# Designing a minibinder against a Crp/Fnr family regulator

The target is a Crp/Fnr family transcriptional regulator from Hyphomicrobiales.

Target sequence: MNTITGVASRTPVPCETSCASCDVRALSLCAALRQDDLSAMEQVSTVRNLAPDEILIHEGDPARRAYTLTRGMLRLSTILADGRRQITGFLMPGDFLGLADEETVSATVEAVTHSTLCAFARTDMDRLLQDHPALQARLMQFTRAALREARDGQIMLGRLAPVEKLSSFLLVMSTRMAARGLPANPVPIPMSRMDIADFLGLTVETVSRSFTKLRNQHLIRLPDAHHVDIVDRRALAAVAGIDQAQEARHSSR

Starting binder sequence: MSKKEKIKKKEKKIRRIYKNLKKLGEKYVKFIVPKGSKFREEFLKELFKELENEKKEELKEVKK

Structure prediction before any mutation:
Amino acid sequence: MNTITGVASRTPVPCETSCASCDVRALSLCAALRQDDLSAMEQVSTVRNLAPDEILIHEGDPARRAYTLTRGMLRLSTILADGRRQITGFLMPGDFLGLADEETVSATVEAVTHSTLCAFARTDMDRLLQDHPALQARLMQFTRAALREARDGQIMLGRLAPVEKLSSFLLVMSTRMAARGLPANPVPIPMSRMDIADFLGLTVETVSRSFTKLRNQHLIRLPDAHHVDIVDRRALAAVAGIDQAQEARHSSR
Amino acid sequence: MSKKEKIKKKEKKIRRIYKNLKKLGEKYVKFIVPKGSKFREEFLKELFKELENEKKEELKEVKK
């Protein structure tokens, strides 16, 4: 009998067997459903578990399923014309994977860490959308959020210095963790330096030098390979070209 | 660079960003809302209206 498996540190039940007890419901599409309607979601969903680096979807696969990430982190990638990998995003708990093309998937989806997802047939999702107008509104909210993230990404990629890109990446990761009620500092960075490089359009060597530069400036500490301690957040934001006036301008919309 | 030229450059950047966001938004709707769903056209209409309104507000702010 395994009587000590994290019982002291866990009171909520993970969303592995019931949507009613799902910890990520408030962050996901399921937030749009009343308690009575969660049974309909449970009846059409299955649970998927992924080991680190396991591929969920290959670019080119038939676009037949949608997913909600309930635990872990995923990365999205595509192969550029010259053969290089571009990582186009990282997904966190509560995020929805409805990025499939009309008939085929346009990006490979892989687990960064051990991950759990709720999976749905797209035909079942269409029926849920028809039966639940609040779900339609929630999907529109996710689309607007994804577009704002894409806008911010275009701004970030336009920066010239690798240090500015890395600083922006760390701050964005910290903010996303905080919004989910997760530890935001030290910032978890469970992806590899290669993944960060392919996301920022830099070489691994340049990413490593940028980490060293920020550490030598006493802006960050590196307690281990997968955490970054932000020592001086204001100074780091200044390096990234992000200030409170810029944040206020965006928030008023 | 003159103030007028700085404003024109910012306006050009904003117009380009929102042109790209409209293309990307259409791509996302295709990924999220399957082909043949009656919600697709309604989603696109609402999304493009919102992006146009945001663009107009950004252009007003640049002229301040």
């Amino acid at each position: 009998m395994n009587t000590i498996t994290g019982v002291a540190s866990r009171t909520p039940v993970p969303c592995e067997t019931s949507c009613a007890s799902c910890d990520v419901r408030a962050l996901s599409l399921c937030a749009a459903l009343r308690q009575d309607d969660l049974s309909a979601m449970e009846q059409v969903s299955t649970v998927r578990n992924l080991a680190p680096d396991e591929i969920l979807i290959h670019e080119g696969d038939p676009a037949r399923r949608a997913y909600t990430l309930t635990r872990g982190m995923l990365r999205l990638s595509t192969i550029l014309a010259d053969g290089r990998r571009q990582i186009t995003g990282f997904l966190m708990p509560g995020d929805f994977l409805g990025l499939a093309d009309e008939e085929t998937v346009s990006a490979t989806v892989e687990a960064v860490t051990h991950s759990t997802l709720c999976a749905f047939a797209r035909t079942d999702m269409d029926r849920l959308l028809q039966d639940h107008p609040a779900l339609q509104a929630r999907l529109m909210q996710f689309t607007r959020a994804a577009l704002r993230e894409a806008r911010d990404g275009q701004i970030m990629l336009g920066r010239l210095a690798p240090v500015e890109k890395l600083s922006s990446f760390l701050l964005v990761m910290s903010t996303r963790m905080a919004a989910r009620g997760l530890p935001a500092n030290p910032v978890p960075i469970p992806m590899s330096r290669m993944d960060i490089a392919d996301f920022l359009g830099l070489t691994v060597e340049t990413v490593s030098r940028s980490f060293t530069k920020l550490r030598n400036q006493h802006l960050i500490r590196l307690p281990d390979a997968h955490h970054v301690d932000i020592v001086d957040r204001r100074a780091l934001a200044a390096v990234a070209g992000i200030d409170q006036a810029q944040e206020a301008r965006h928030s008023s919309r | 660079m003159s103030k007028k030229e700085k404003i024109k450059k910012k306006e050009k950047k904003i117009r380009r960003i929102y042109k790209n966001l409209k293309k990307l938004g259409e791509k996302y709707v295709k990924f999220i809302v399957p082909k043949g769903s009656k919600f697709r056209e309604e989603f696109l209409k609402e999304l493009f209206k919102e992006l146009e309104n945001e663009k107009k507000e950004e252009l007003k702010e640049v002229k301040k």

Nothing here rests on binding measurements: every structure and every outcome is a prediction.

## The binder's two helices and their connecting loop

After L24A+K27L+K35Y, the binder is predicted to hold the target more loosely than the starting design does. The mutant shrinks a leucine in helix 1 and replaces two lysines, one in that helix and one in the loop, with uncharged residues. Neither design can be placed reliably on the target, so contacts cannot explain the difference.

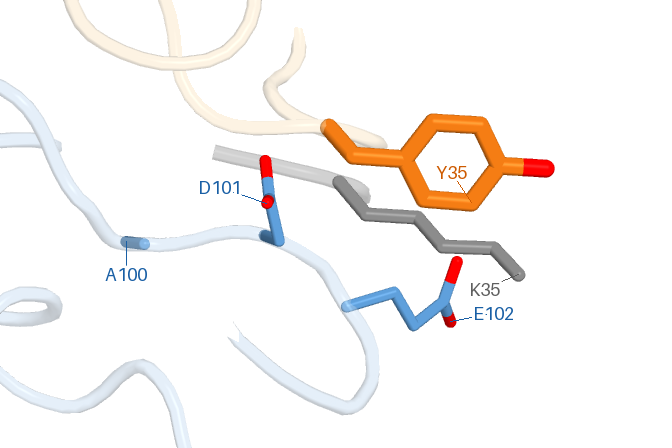
Binder mutation K35Y near target A100, D101 and E102, with the old binder overlaid on the new model; the old side chain is gray, the new one orange and target residues blue. Throughout, dashed lines are the polar contacts of just the one model drawn; a bond that most other predictions lack is treated as absent in the text.

The Y18A mutant is a weaker predicted binder than the starting design. It cuts an aromatic side chain in helix 1 down to a methyl group. Its position on the target is also uncertain, leaving the cause open.

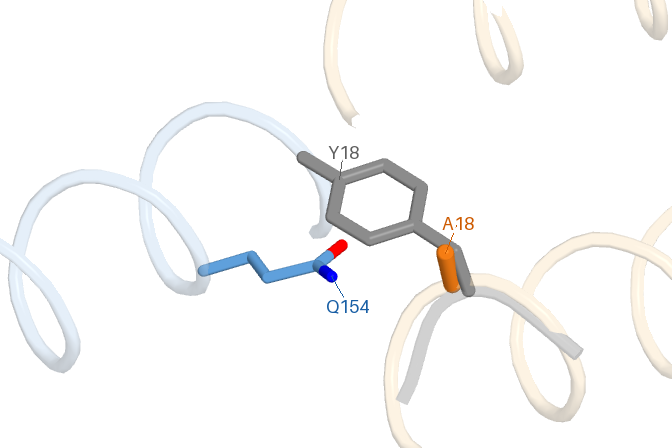
Y18A near target Q154, with the old binder overlaid on the new model.

With F43T in place, predicted binding rises. The binder now takes up a defined position, with T43 in helix 2 resting against target M140. Threonine's methyl group can meet a methionine, and its small size may let the helix settle where phenylalanine did not. This becomes the best design so far.

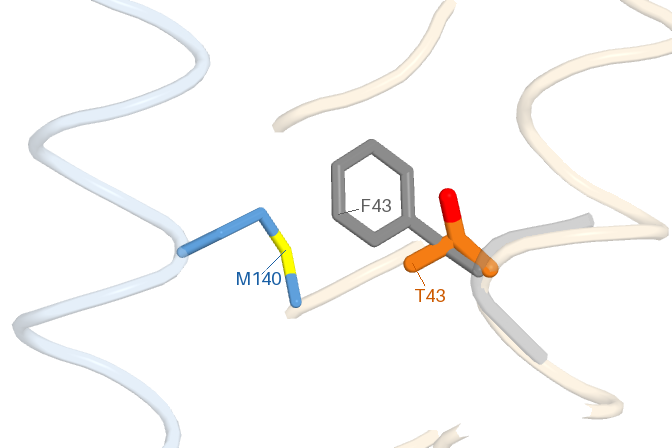
F43T beside target M140, with the old binder overlaid on the new model.

## Along the target helix bearing R144 and R151

One would expect the I17V+L21Y+E46Q mutant to bind far more weakly than the best design so far. In binder helix 1, I17 lies against target R151, Q154 and I155, and L21 against A150 and R151. In helix 2, E46 forms a salt bridge with target R144. The mutant changes the size of both packing residues, removes the charge and no longer docks convincingly. No single mutation can be blamed.

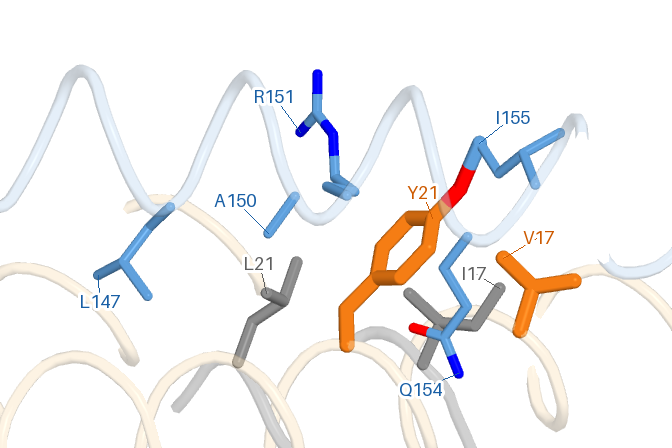
L21Y and I17V among target L147, A150, R151, Q154 and I155.

For E54Q, the predicted outlook for binding is favorable. E54 in helix 2 forms a salt bridge with target R151, whereas neutral Q54 makes no lasting contact. Elsewhere, binder N20 gains a hydrogen bond to target Q154, and binder K27 and F31 pick up packing against target E102 and L129, respectively. Giving up the ion pair may let helix 1 seat better. E54Q is carried forward.

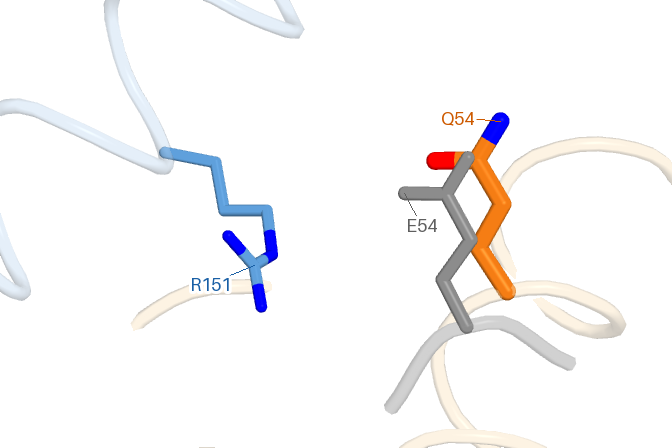
E54Q near target R151.

## The hydrophobic patch around target L99

According to the model, Y28M probably improves recognition of the target. Y28 in helix 1 touches target L99, A100, T143, A146 and L147, and M28 keeps all but L147. Binder F31 now reaches target L139, while binder E50 loses its packing on R144. A slim, flexible methionine may fit this mostly nonpolar site more comfortably than a rigid ring. Y28M joins the best design so far.

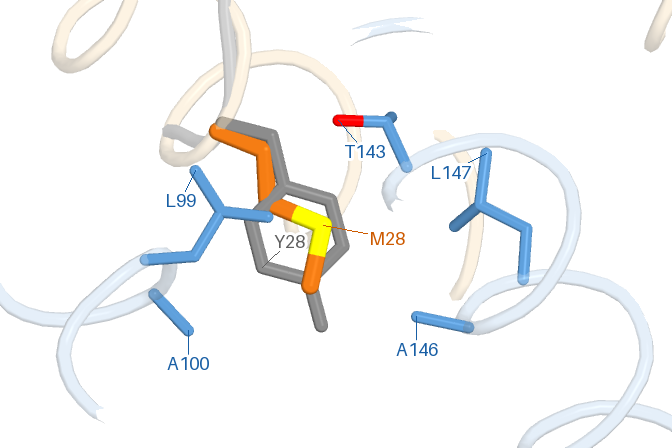
Y28M among target L99, A100, T143, A146 and L147.

After F31W, the modelled grip is looser than that of the best design so far. F31 in helix 1 occupies a largely hydrophobic pocket formed by target F96, G98, L99, R122, M125, L129 and L139. W31 adds a hydrogen bond to target D126 but loses G98 and L139. In this setting the larger ring seems to sit differently, trading away useful packing. F31 stays.

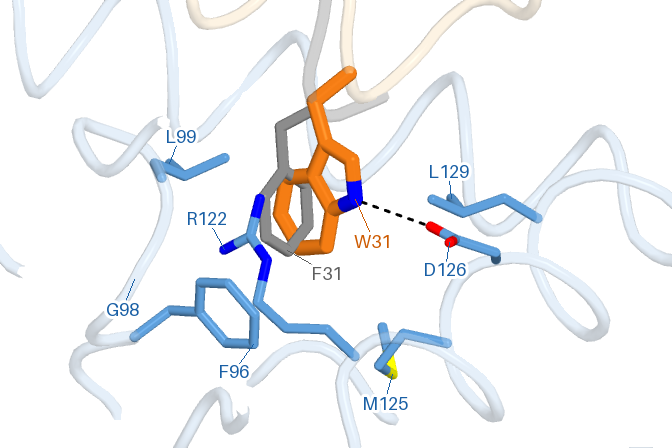
F31W among target F96, G98, L99, R122, M125, D126 and L129.

## Helix 2 acids and helix 1 packing residues

The E46L mutant comes out as a weaker predicted binder than the best design so far. By now E46 only grazes target R144, and L46 has no persistent contact. That small change explains little, though a negative charge near the arginine may help even without a firm salt bridge.

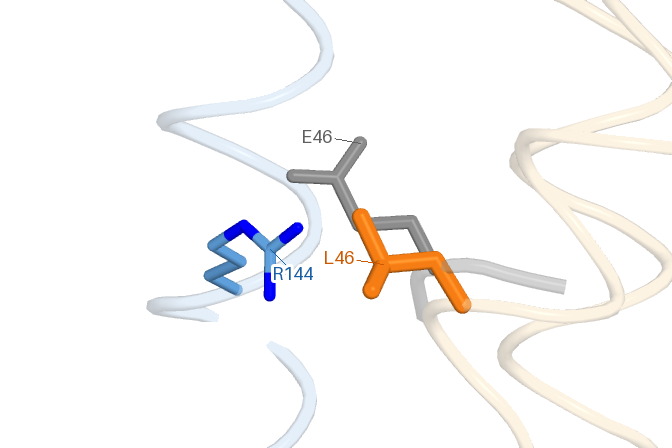
E46L near target R144.

With M28I in place, predicted binding falls steeply. M28 nestles against target L99, A100, T143 and A146, but the mutant has no dependable docking position. Isoleucine is also hydrophobic, so shape is the likelier problem: it is shorter and branches right beside the backbone.

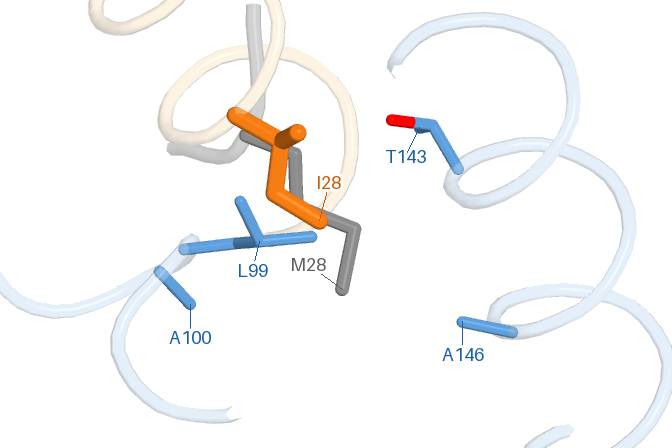
M28I among target L99, A100, T143 and A146.

The E58L mutant is expected to bind more weakly than the best design so far. E58 in helix 2 forms a salt bridge with target R151, while L58 merely brushes I155. The hydrogen bond from binder N20 to Q154 and the packing of binder F31 on L139 also disappear. Unlike position 54, this seems a useful place for an acid facing R151.

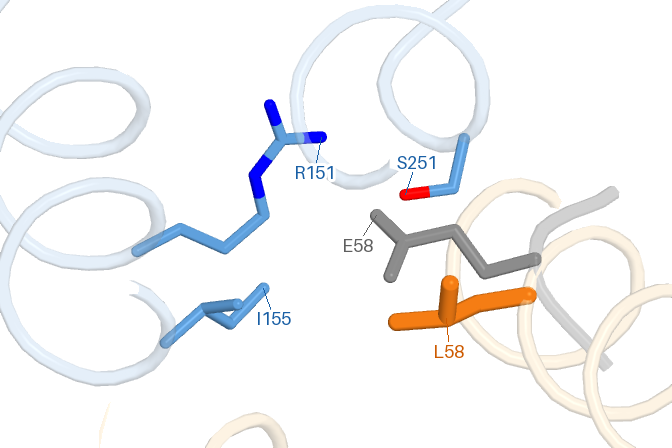
E58L near target R151, I155 and S251.

For M28L, the predicted outlook is strongly unfavorable. As with isoleucine, methionine's packing around target L99 and T143 gives way to an uncertain placement. Leucine branches farther out, so branching beside the backbone cannot be the whole explanation. The site may need reach, which methionine and tyrosine both offer.

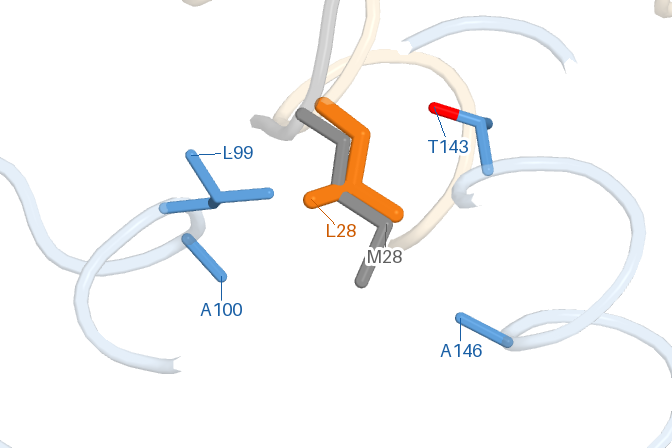
M28L among target L99, A100, T143 and A146.

## The pocket by target R122 and its surroundings

In the model, M28I+I32W+L47H probably impairs recognition severely. Besides disturbing M28, it enlarges I32 in helix 1, which contacts target L99, Q136, L139 and M140. It also puts a polar ring at L47 in helix 2, which leans on target L147. No convincing complex forms. M28I alone does similar damage, so this says little about the other mutations.

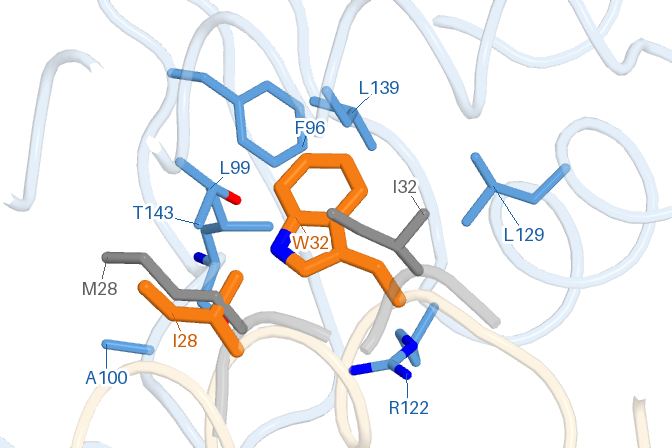
I32W and M28I near target F96, L99, A100, R122, L129, L139 and T143, with the mutant overlaid on the earlier design's model.

After F31Y, the binder is predicted to hold on far more loosely than the best design so far. Y31 forms a hydrogen bond with target R122, but of phenylalanine's packing partners it keeps only L99 and R122. Binder K27 also loses target E102. The hydroxyl probably suits the pocket's nonpolar interior poorly and displaces the ring.

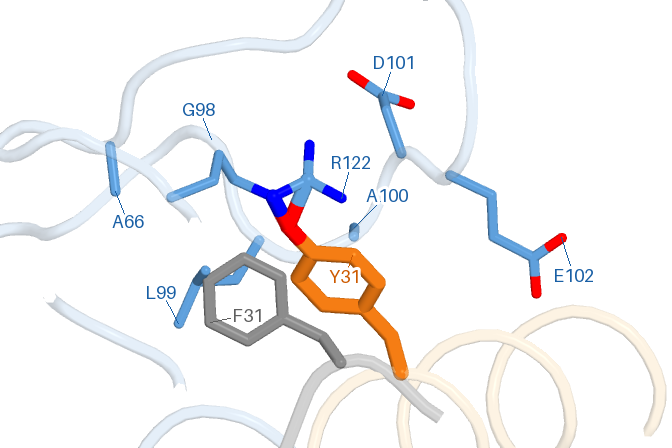
F31Y among target A66, G98, L99, A100, D101, E102 and R122.

The F31W+I32F+E58D mutant is a stronger predicted binder than the best design so far. This time W31 keeps target G98 and L139, gives up L129 and adds A66 and A100. It forms hydrogen bonds to the backbone of target G98 and D101, and its own backbone bonds to R122. F32 retains isoleucine's partners and takes over L129, while D58 preserves the salt bridge to R151.

Elsewhere, binder L47 gains target M140, while the binder's I17, N20 and K27 lose contact with R151, Q154 and E102, respectively. Because F31W alone lowers predicted binding, the gain needs at least one of its companions. Plausibly F32 helps W31 seat differently, but no mutant isolates that effect. All three mutations are carried forward.

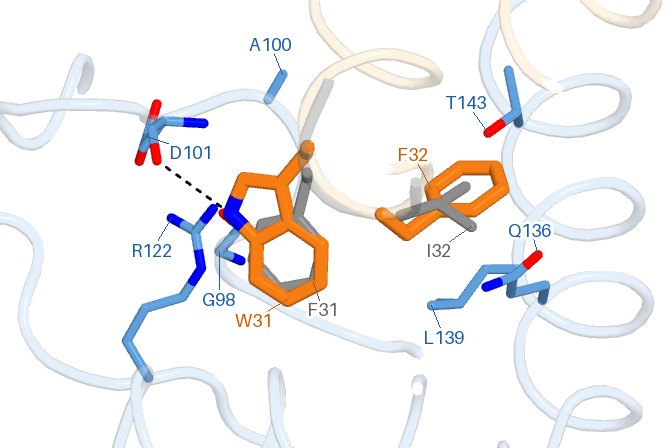
F31W and I32F among target G98, A100, D101, R122, Q136, L139 and T143.

## The edge near target R159

With K10E in place, predicted binding stays about level. K10, early in helix 1, has no stable partner. E10 forms a salt bridge with target R159, and binder K13 gains a hydrogen bond to the backbone of G158. Such peripheral polar contacts may only replace interactions with water. The mutation is not kept.

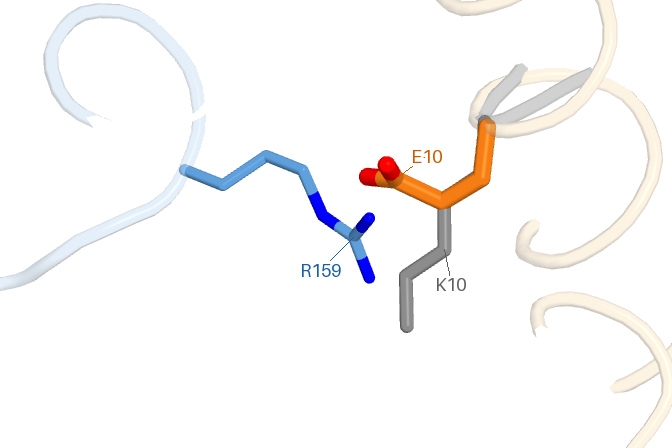
K10E near target R159.

## What this target wants from a binder

The best design overall carries Y28M+F31W+I32F+F43T+E54Q+E58D. It is predicted to bind far better than the starting design, with a confidently modelled interface.

Final binder sequence: MSKKEKIKKKEKKIRRIYKNLKKLGEKMVKWFVPKGSKFREETLKELFKELENQKKEDLKEVKK

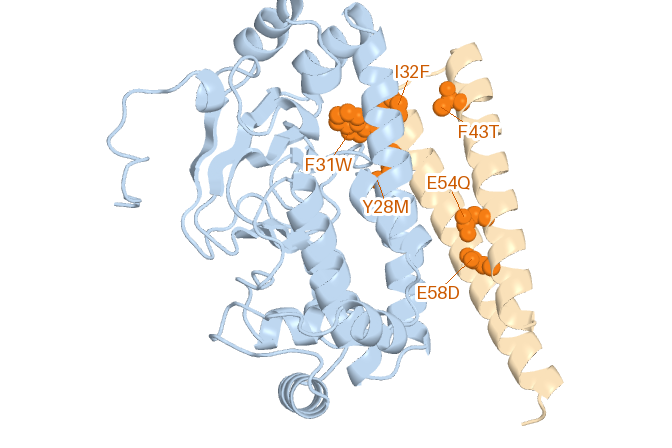
The final complex, with the target pale blue, the binder pale orange and side chains that differ from the start as orange spheres.

The predictions favor a hydrophobic cluster on binder helix 1, centered on target L99. Methionine is the best residue tried at position 28. Position 31 suits phenylalanine, or tryptophan when accompanied by F32 and D58. Binder I17, Y18, L21 and L24 extend the packing along the target helix from L147 to I155, with Y18 also hydrogen bonding to R151.

On helix 2, the predictions favor small T43 against target M140, a neutral glutamine at 54, and acids at 46 and 58. In the final model, binder L47 rests on target M140 and L147, while E50 and D58 pair with R144 and R151.

They argue against isoleucine or leucine at 28, tyrosine or an unaccompanied tryptophan at 31, and leucine at 46 or 58. An extra hydrogen bond or salt bridge does not guarantee better predicted binding, especially when it costs packing in the central pocket.